# Reshaping a minibinder for holo-[acyl-carrier-protein] synthase

A lone tyrosine stands out at this site on Spiroplasma holo-[acyl-carrier-protein] synthase, a surface built mostly of strands that mix isoleucines and valines with polar and charged residues. The binder has 87 residues and meets the target with two helices and several loop segments. All structures and binding effects described here come from computation, and none has been measured.

Target sequence: MIKNVGIDIVKNNRITASPEFVKKLLSPVEYEYYSKISNLNRQIEYLAGRWAAKEAIIKAINHERIVLNEISITLSDNKIIVVDGVPLQRNEQLNVSISHEQEYSVAVAILSENN

Starting binder: SDDDDDDEGGGLAGLFANLSPEERAKLMALIGEALKPMLVKAKAQSDGKEPDKEQRKRILARAKKALSKFLTPEMVKMLDKAIKKLQ

Folding the sequences together gives this model.
């Protein structure tokens, strides 16, 4: 059963990867991955994608107290997004997708319930 | 160039293939409602170098690509109709 959909967009050139912004946005696990990215454009896309995805998640969950760096978005076997740090009800599933192009990062979060 | 950061969350096409017609309609309605504030935000971030109509078309195409990671070809056709109404 589909419960909600959140969608968000971030213009890549809005990102300034200051240490303060990065710490506010990324969980420790995400920061570990981010710190190993050597290409500035890929760093910016990573930050924009994670920001868009976390905003989409917040919209889909519609919860008052979700903090961006408490959400962890990681990849299982490089295809499936795994999300931690989000308060889900029992039998709820959250599916997240992120897509980039040169100027924008768009993310989708679909909240569903298995019964 | 490395393309692994272009899209994430792939490999789930057909995740919602077994939705009833009623649930498919609900999904499309929720997508449509979610796309509206995304378009507002995208316009607010615009630098004005691109006509609004062209920006909206490009952004909706990108959103469609992200959504299509979860959709069957038939549901993508439904999505195309919904997106056309927003252009």
């Amino acid at each position: 059963m589909i419960k909600n959909v959140g969608i968000d967009i971030v213009k890549n050139n809005r990102i300034t990867a200051s240490p303060e912004f990065v710490k506010k946005l990324l969980s420790p696990v995400e920061y570990e991955y981010y710190s190993k990215i050597s290409n500035l454009n890929r760093q910016i896309e990573y930050l924009a994608g994670r920001w868009a995805a976390k905003e989409a998640i917040i919209k889909a969950i519609n919860h008052e107290r979700i903090v961006l760096n408490e959400i962890s978005i990681t990849l299982s076997d490089n295809k499936i997004i795994v999300v931690d740090g989000v308060p889900l009800q029992r039998n709820e599933q959250l599916n997240v997708s992120i897509s980039h192009e040169q100027e924008y990062s768009v993310a989708v979060a679909i909240l569903s319930e298995n019964n | 160039s490395d393309d692994d950061d272009d899209d994430e969350g792939g490999g789930l096409a057909g995740l919602f293939a077994n939705l009833s017609p009623e649930e498919r309609a609900k999904l499309m309605a929720l997508i449509g409602e979610a796309l509206k504030p995304m378009l507002v935000k995208a316009k607010a971030q615009s630098d004005g170098k691109e006509p609004d109509k062209e920006q909206r078309k490009r952004i909706l195409a990108r959103a469609k690509k992200a959504l299509s990671k979860f959709l069957t070809p038939e549901m993508v056709k439904m999505l195309d109709k919904a997106i056309k109404k927003l252009q």

Each mutant is made from the best design so far and compared with it. Replacements are always in the binder.

Mutant 1. What do E23D and L67K do together? Binder Glu23, in helix 1, rests against target Met1, while binder Leu67, in helix 2, meets target Ile7 and Val108. Prediction: a large loss. The model cannot place the binder reliably. Burying a lysine among hydrophobic side chains is probably costly, but either replacement could be responsible.

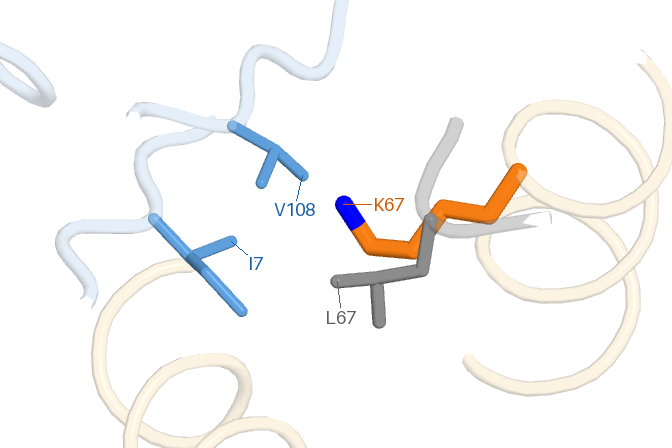
L67K superposed on the earlier design's pose, with the old side chain gray, the new one orange, and target Ile7 and Val108 blue. Each close-up shows one of several predicted models, with close polar atoms joined by dashes; only those that persist from model to model count as bonds in the text.

Mutant 2. How does F16H fare alongside I59F? The binder's loop residue Phe16 lies against target Ile2 and Ile110, and its helix 2 residue Ile59 touches target Ile9 and Tyr104. Prediction: the pair is strongly deleterious. The binder sits differently, with His16 making no lasting contact and Phe59 now on target Ile2, Val5, Val108 and Ile110. The new ring may be taking over the hydrophobic patch that the old one vacates.

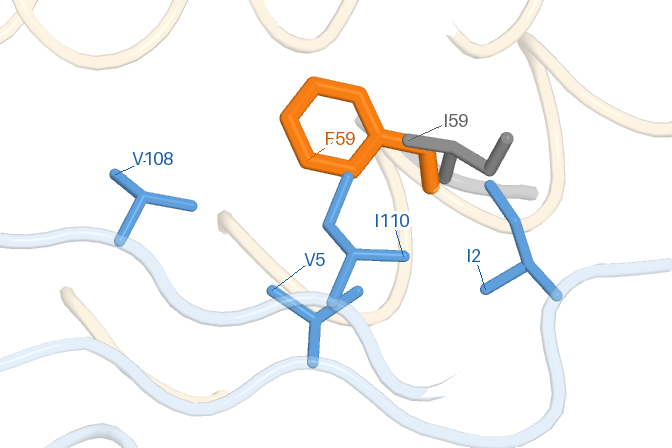
I59F with target Ile2, Val5, Val108 and Ile110, the earlier binder superposed on the mutant's pose.

Mutant 3. What follows from F16V with F70I? Binder Phe16 covers target Ile2 and Ile110, and binder Phe70, in helix 2, spans target Asn95, Val96, Ser97 and Ile110. Prediction: the loss is large. Val16 has no stable partner, Ile70 reaches only target Ser97 and Ile110, and binder Leu67 leaves target Ile7. The smaller side chains seem unable to cover as much surface as the rings, though their effects are not separated here.

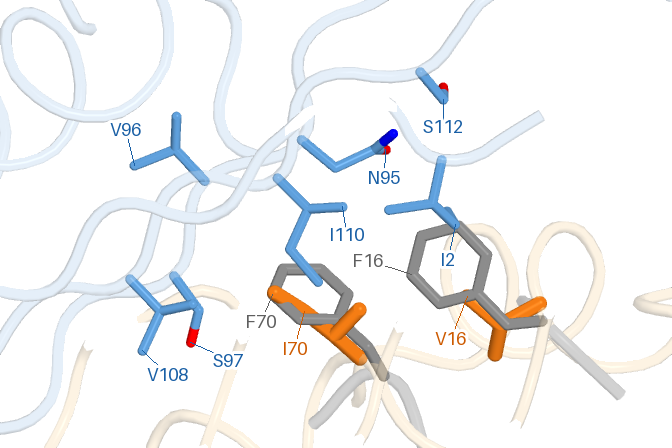
F70I and F16V near target Ile2, Asn95, Val96, Ser97 and Ile110.

Mutant 4. What happens with M38L, where the binder's helix 1 methionine lies along target Ile7, Asp8 and Ile9? Prediction: this replacement is highly deleterious. No dependable pose emerges, so there are no new contacts to interpret. Both residues are hydrophobic, which suggests that methionine's flexible, unbranched shape is what suits this strand.

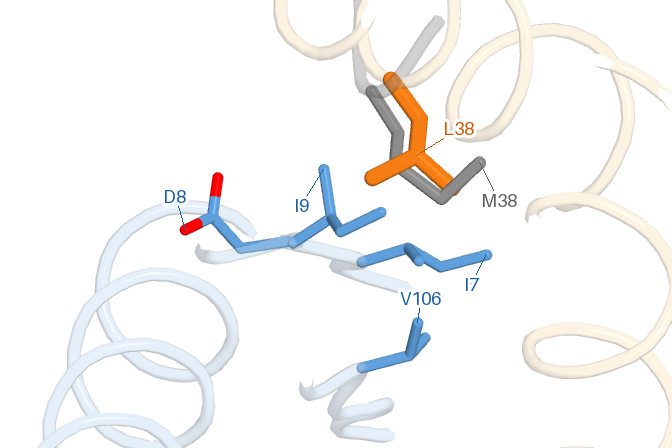
M38L beside target Ile7, Asp8, Ile9 and Val106.

Mutant 5. What does G9W do to a binder loop glycine whose backbone hydrogen-bonds to that of target Lys79? Prediction: a loss. Trp9 only grazes target Lys79, Ile80, Ile81 and Ser97, and the backbone bond disappears. Binder Lys69 gains a hydrogen bond to the backbone of target Ile98, but binder Arg62 lets go of target Ser99 and His100. The loop may need glycine's small size or flexibility to lie close.

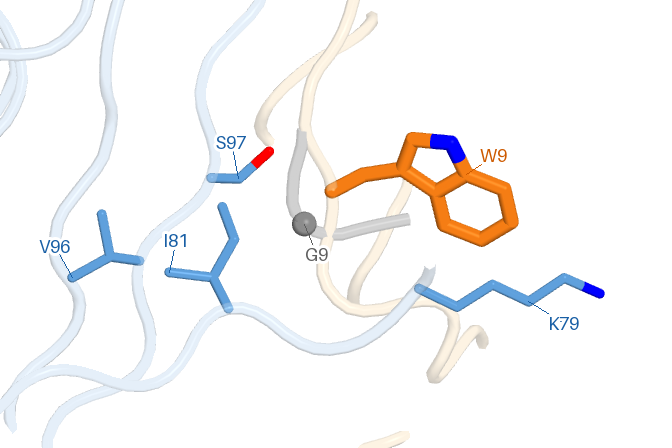
G9W with target Lys79, Ile81, Val96 and Ser97.

Mutant 6. How does I59F behave alone, replacing the isoleucine that touches target Ile9 and Tyr104? Prediction: a large loss results. Phe59 keeps only Ile9, and the binder shifts, pulling its Phe16 and Leu27 off target Ile2 and its Leu30 off target Asn4. Helix 2 finds other contacts, evidently without compensating. Both mutants with Phe59 move, so the ring is probably too bulky for the original fit.

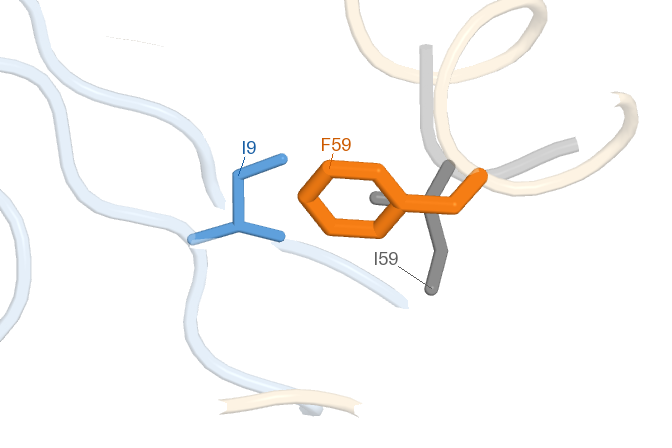
I59F and target Ile9, with the earlier binder overlaid on the mutant's pose.

Mutant 7. What comes of E23I, at the helix 1 glutamate next to target Met1? Prediction: isoleucine is strongly deleterious. The binder's position becomes uncertain, which the contact with Met1 hardly explains. Glutamate may help support the helix, since both isoleucine and the aspartate of mutant 1 generally favor helices less.

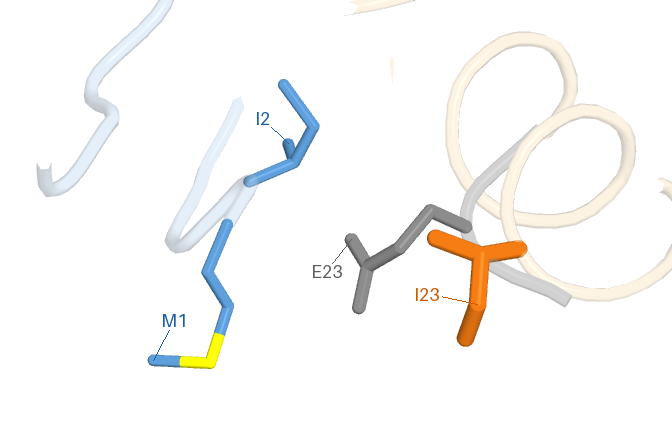
E23I placed on the earlier design's pose, near target Met1 and Ile2.

Mutant 8. What is the effect of L15A, at a binder loop leucine that leans on target Asn95? Prediction: the replacement is deleterious. Ala15 makes no persistent contact, although a salt bridge appears elsewhere between binder Asp47 and target Arg14. Alanine is probably too short to reach Asn95.

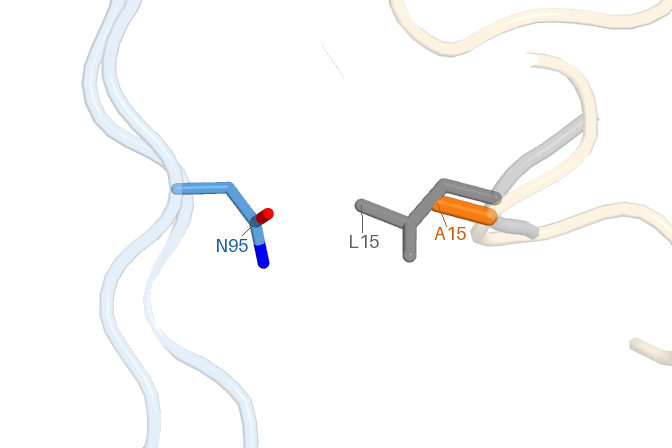
L15A beside target Asn95.

Mutant 9. How does E8H fare? Binder loop residue Glu8 forms a salt bridge with target Arg50, touches target Ile81 and Ile98, and pairs with the latter's backbone. Prediction: a loss. His8 keeps those isoleucine contacts and adds target Leu75, but the salt bridge goes, as does the bond from binder Gly9 to target Lys79. A negative charge opposite Arg50 seems more useful than extra packing.

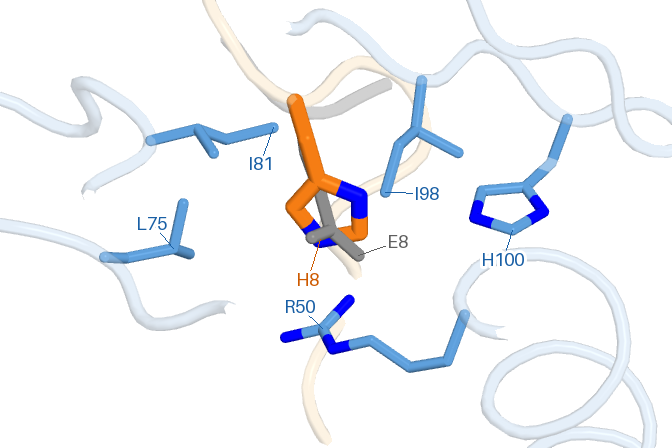
E8H among target Arg50, Leu75, Ile81, Ile98 and His100.

Mutant 10. What does Q55K do, where the helix 2 glutamine hydrogen-bonds to target Tyr104? Prediction: a large gain, and Q55K is carried forward. Lys55 keeps the hydrogen bond and comes near the like charge of target Lys11, so its contacts do not explain the improvement. Attraction to nearby target Glu103 is one possibility.

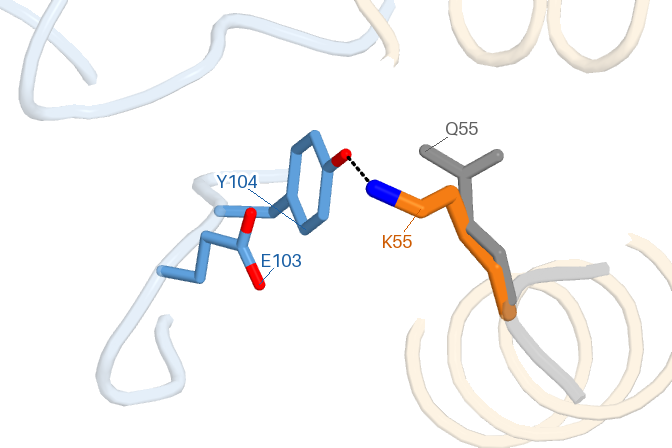
Q55K with target Glu103 and Tyr104.

Mutant 11. What happens when L15M joins D47E? Both are in binder loops, where Leu15 meets target Asn95 and Asp47 just brushes target Lys11. Prediction: together they bring a large loss. Neither new side chain holds a contact, and the pose shifts. Binder Lys26 loses its hydrogen bond to target Ile2, and binder Ile31 leaves target Val5. Losing the Asn95 contact may contribute, as with alanine, but D47E could also matter.

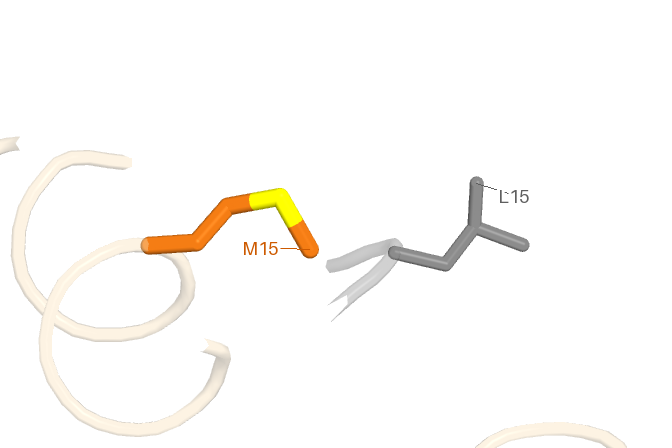
L15M with the earlier binder overlaid on the mutant's pose and no target residue near enough to draw.

Mutant 12. What does F16R do at the loop phenylalanine covering target Ile2 and Ile110? Prediction: arginine is deleterious. It finds no steady partner, and neighboring binder Leu15 comes away from target Asn95. Histidine and valine also lose contact here, suggesting that these isoleucines need a partner that is both large and hydrophobic.

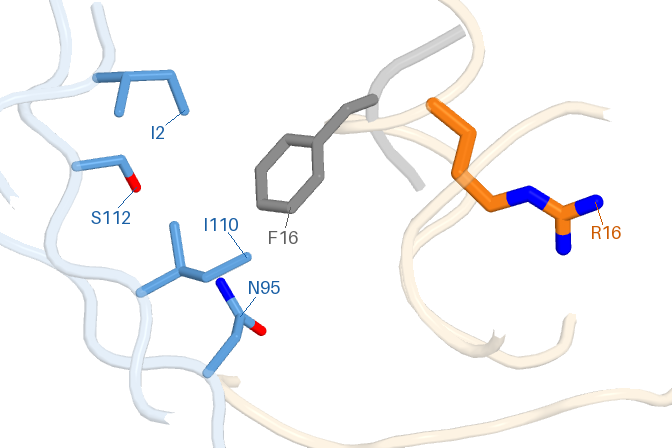
F16R near target Ile2, Asn95, Ile110 and Ser112.

Mutant 13. How do L12Q and A42L fare together? Binder Leu12, in a loop, touches target Ile80, and binder Ala42, in helix 1, touches target Ile9. Prediction: a gain, so both join Q55K in the best design so far. Gln12 only skims target Ile80 and Asn95, while Leu42 settles against target Tyr104 and binder Ile59 adds target Glu101. Hydrophobic packing on the tyrosine is a plausible reason, but neither replacement is tested alone.

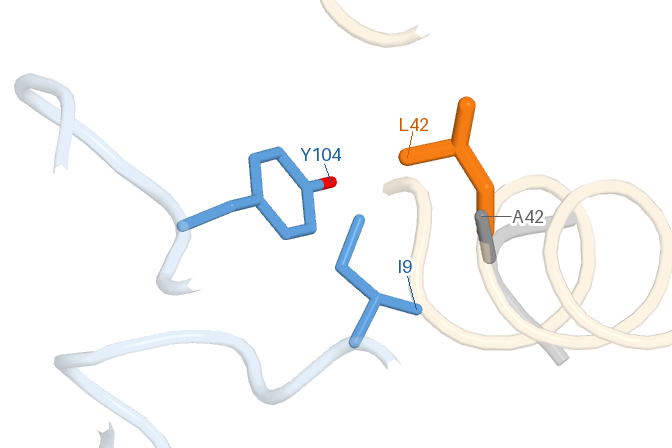
A42L with target Ile9 and Tyr104.

Mutant 14. What follows from L19E, at a loop leucine resting on target Ile2? Prediction: the replacement is about neutral and is not kept. Glu19 hydrogen-bonds to the backbone of target Met1, and binder Glu23 to that of target Ile2. Binder Leu27 gains target Ile110, while binder Ile59 loses target Ile9. New polar contacts at the start of the target chain may offset the lost packing.

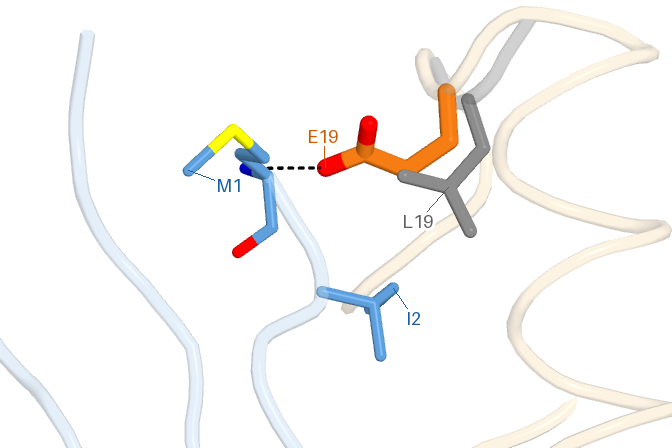
L19E beside target Met1 and Ile2.

Mutant 15. What does A34V do where helix 1 lies over target Val5, Gly6 and Ile7? Prediction: it causes a loss. Val34 touches Val5 and Ile7 but no longer Gly6, and a new salt bridge from binder Lys55 to target Glu103 does not rescue the design. Alanine probably lets the helix sit closer to the strand than branched valine can.

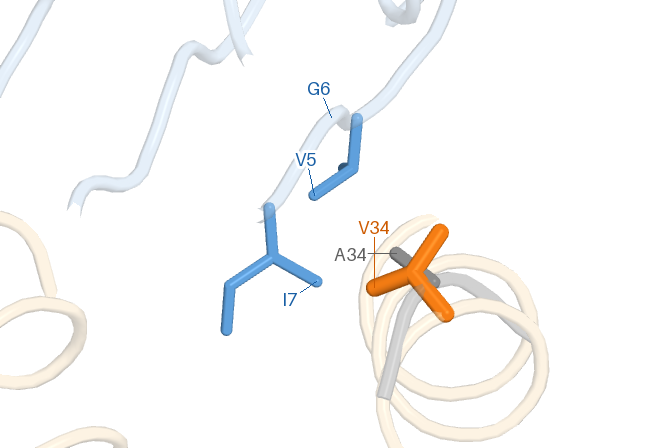
A34V over target Val5, Gly6 and Ile7.

Mutant 16. What comes of K41F? Binder Lys41, in helix 1, forms a salt bridge with target Asp8 and lies against target Ile9, hydrogen-bonding to its backbone. Prediction: phenylalanine is highly deleterious. The binder adopts another pose, in which Phe41 has no lasting contact. A ring offers neither the charge nor the hydrogen bond, which likely help to position this helix.

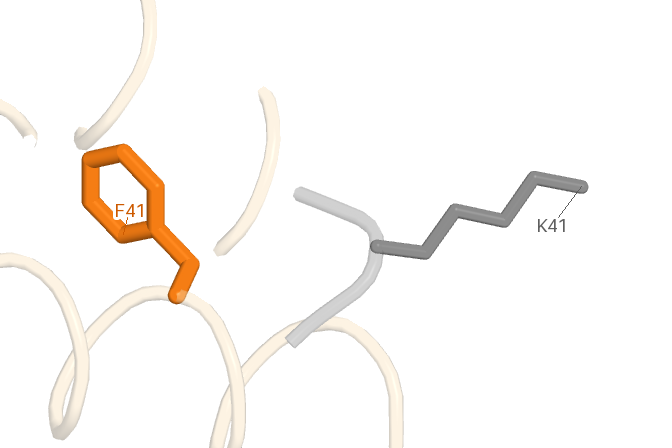
K41F with the earlier binder superposed on the mutant's pose and no target residue within drawing range.

Mutant 17. How does F70K fare, at the helix 2 ring spanning target Asn95, Val96, Ser97 and Ile110? Prediction: a large loss. Of these partners, Lys70 retains only Asn95. As with isoleucine in mutant 3, the footprint shrinks, suggesting that a broad nonpolar face is what bridges these strands.

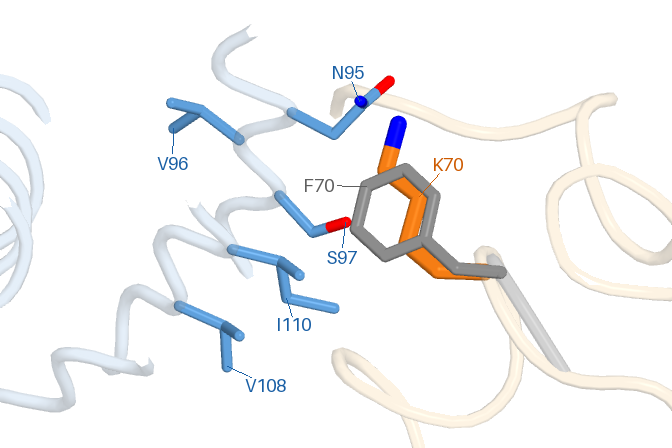
F70K with target Asn95, Val96, Ser97, Val108 and Ile110.

Mutant 18. What is the effect of L15R, at the loop leucine against target Asn95? Prediction: little change, and leucine stays. Arg15 both touches and hydrogen-bonds to Asn95. Binder Lys55 gains a salt bridge with target Glu103, while binder Phe70 loses target Ile110. Reaching Asn95 may matter more here than hydrophobicity, since leucine and arginine do so and the alanine and methionine mutants do not.

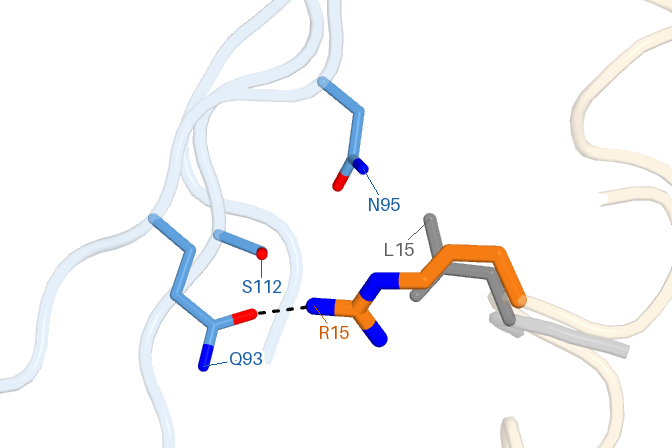
L15R near target Gln93, Asn95 and Ser112.

The best design overall is mutant 13, which carries L12Q, A42L and Q55K. It shows a large predicted gain over the start, and its interface is modelled with confidence.

Final binder: SDDDDDDEGGGQAGLFANLSPEERAKLMALIGEALKPMLVKLKAQSDGKEPDKEKRKRILARAKKALSKFLTPEMVKMLDKAIKKLQ

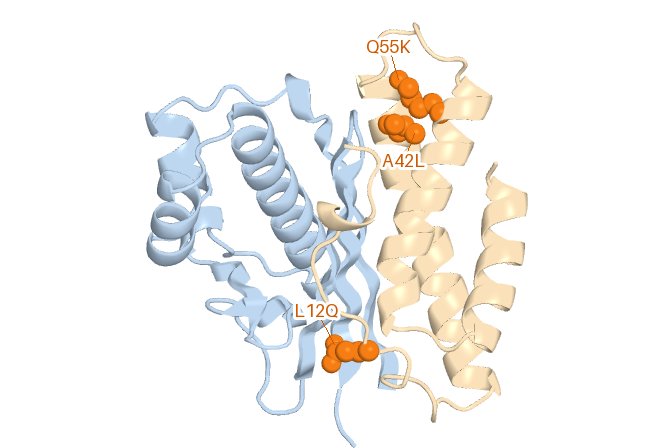
The whole final complex, with the target pale blue, the binder pale orange, and side chains that differ from the start as orange spheres.

What does this target want from a binder? Along target Val5 to Ile9, the predictions favor a closely fitted helix, with small Ala34, flexible Met38 and a positive Lys41 facing target Asp8. They favor broad hydrophobic rings at binder positions 16 and 70, covering target Ile2, Ile110 and Asn95 to Ser97. Around target Tyr104, they favor binder Lys55, the clearest single improvement, together with Ile59 and Leu42, the last supported only in combination with Gln12.

In the binder's loops, the predictions prefer acidic Glu8 opposite target Arg50, glycine at position 9, and a side chain at position 15 that reaches target Asn95, while position 19 tolerates glutamate. They also favor keeping binder Glu23, for unclear reasons, and, less certainly, hydrophobic Leu67. The changes to avoid, as modelled, are added bulk at binder positions 9, 34 and 59, leucine in place of Met38, charge in place of either phenylalanine, and removal of the salt bridges to target Asp8 and Arg50.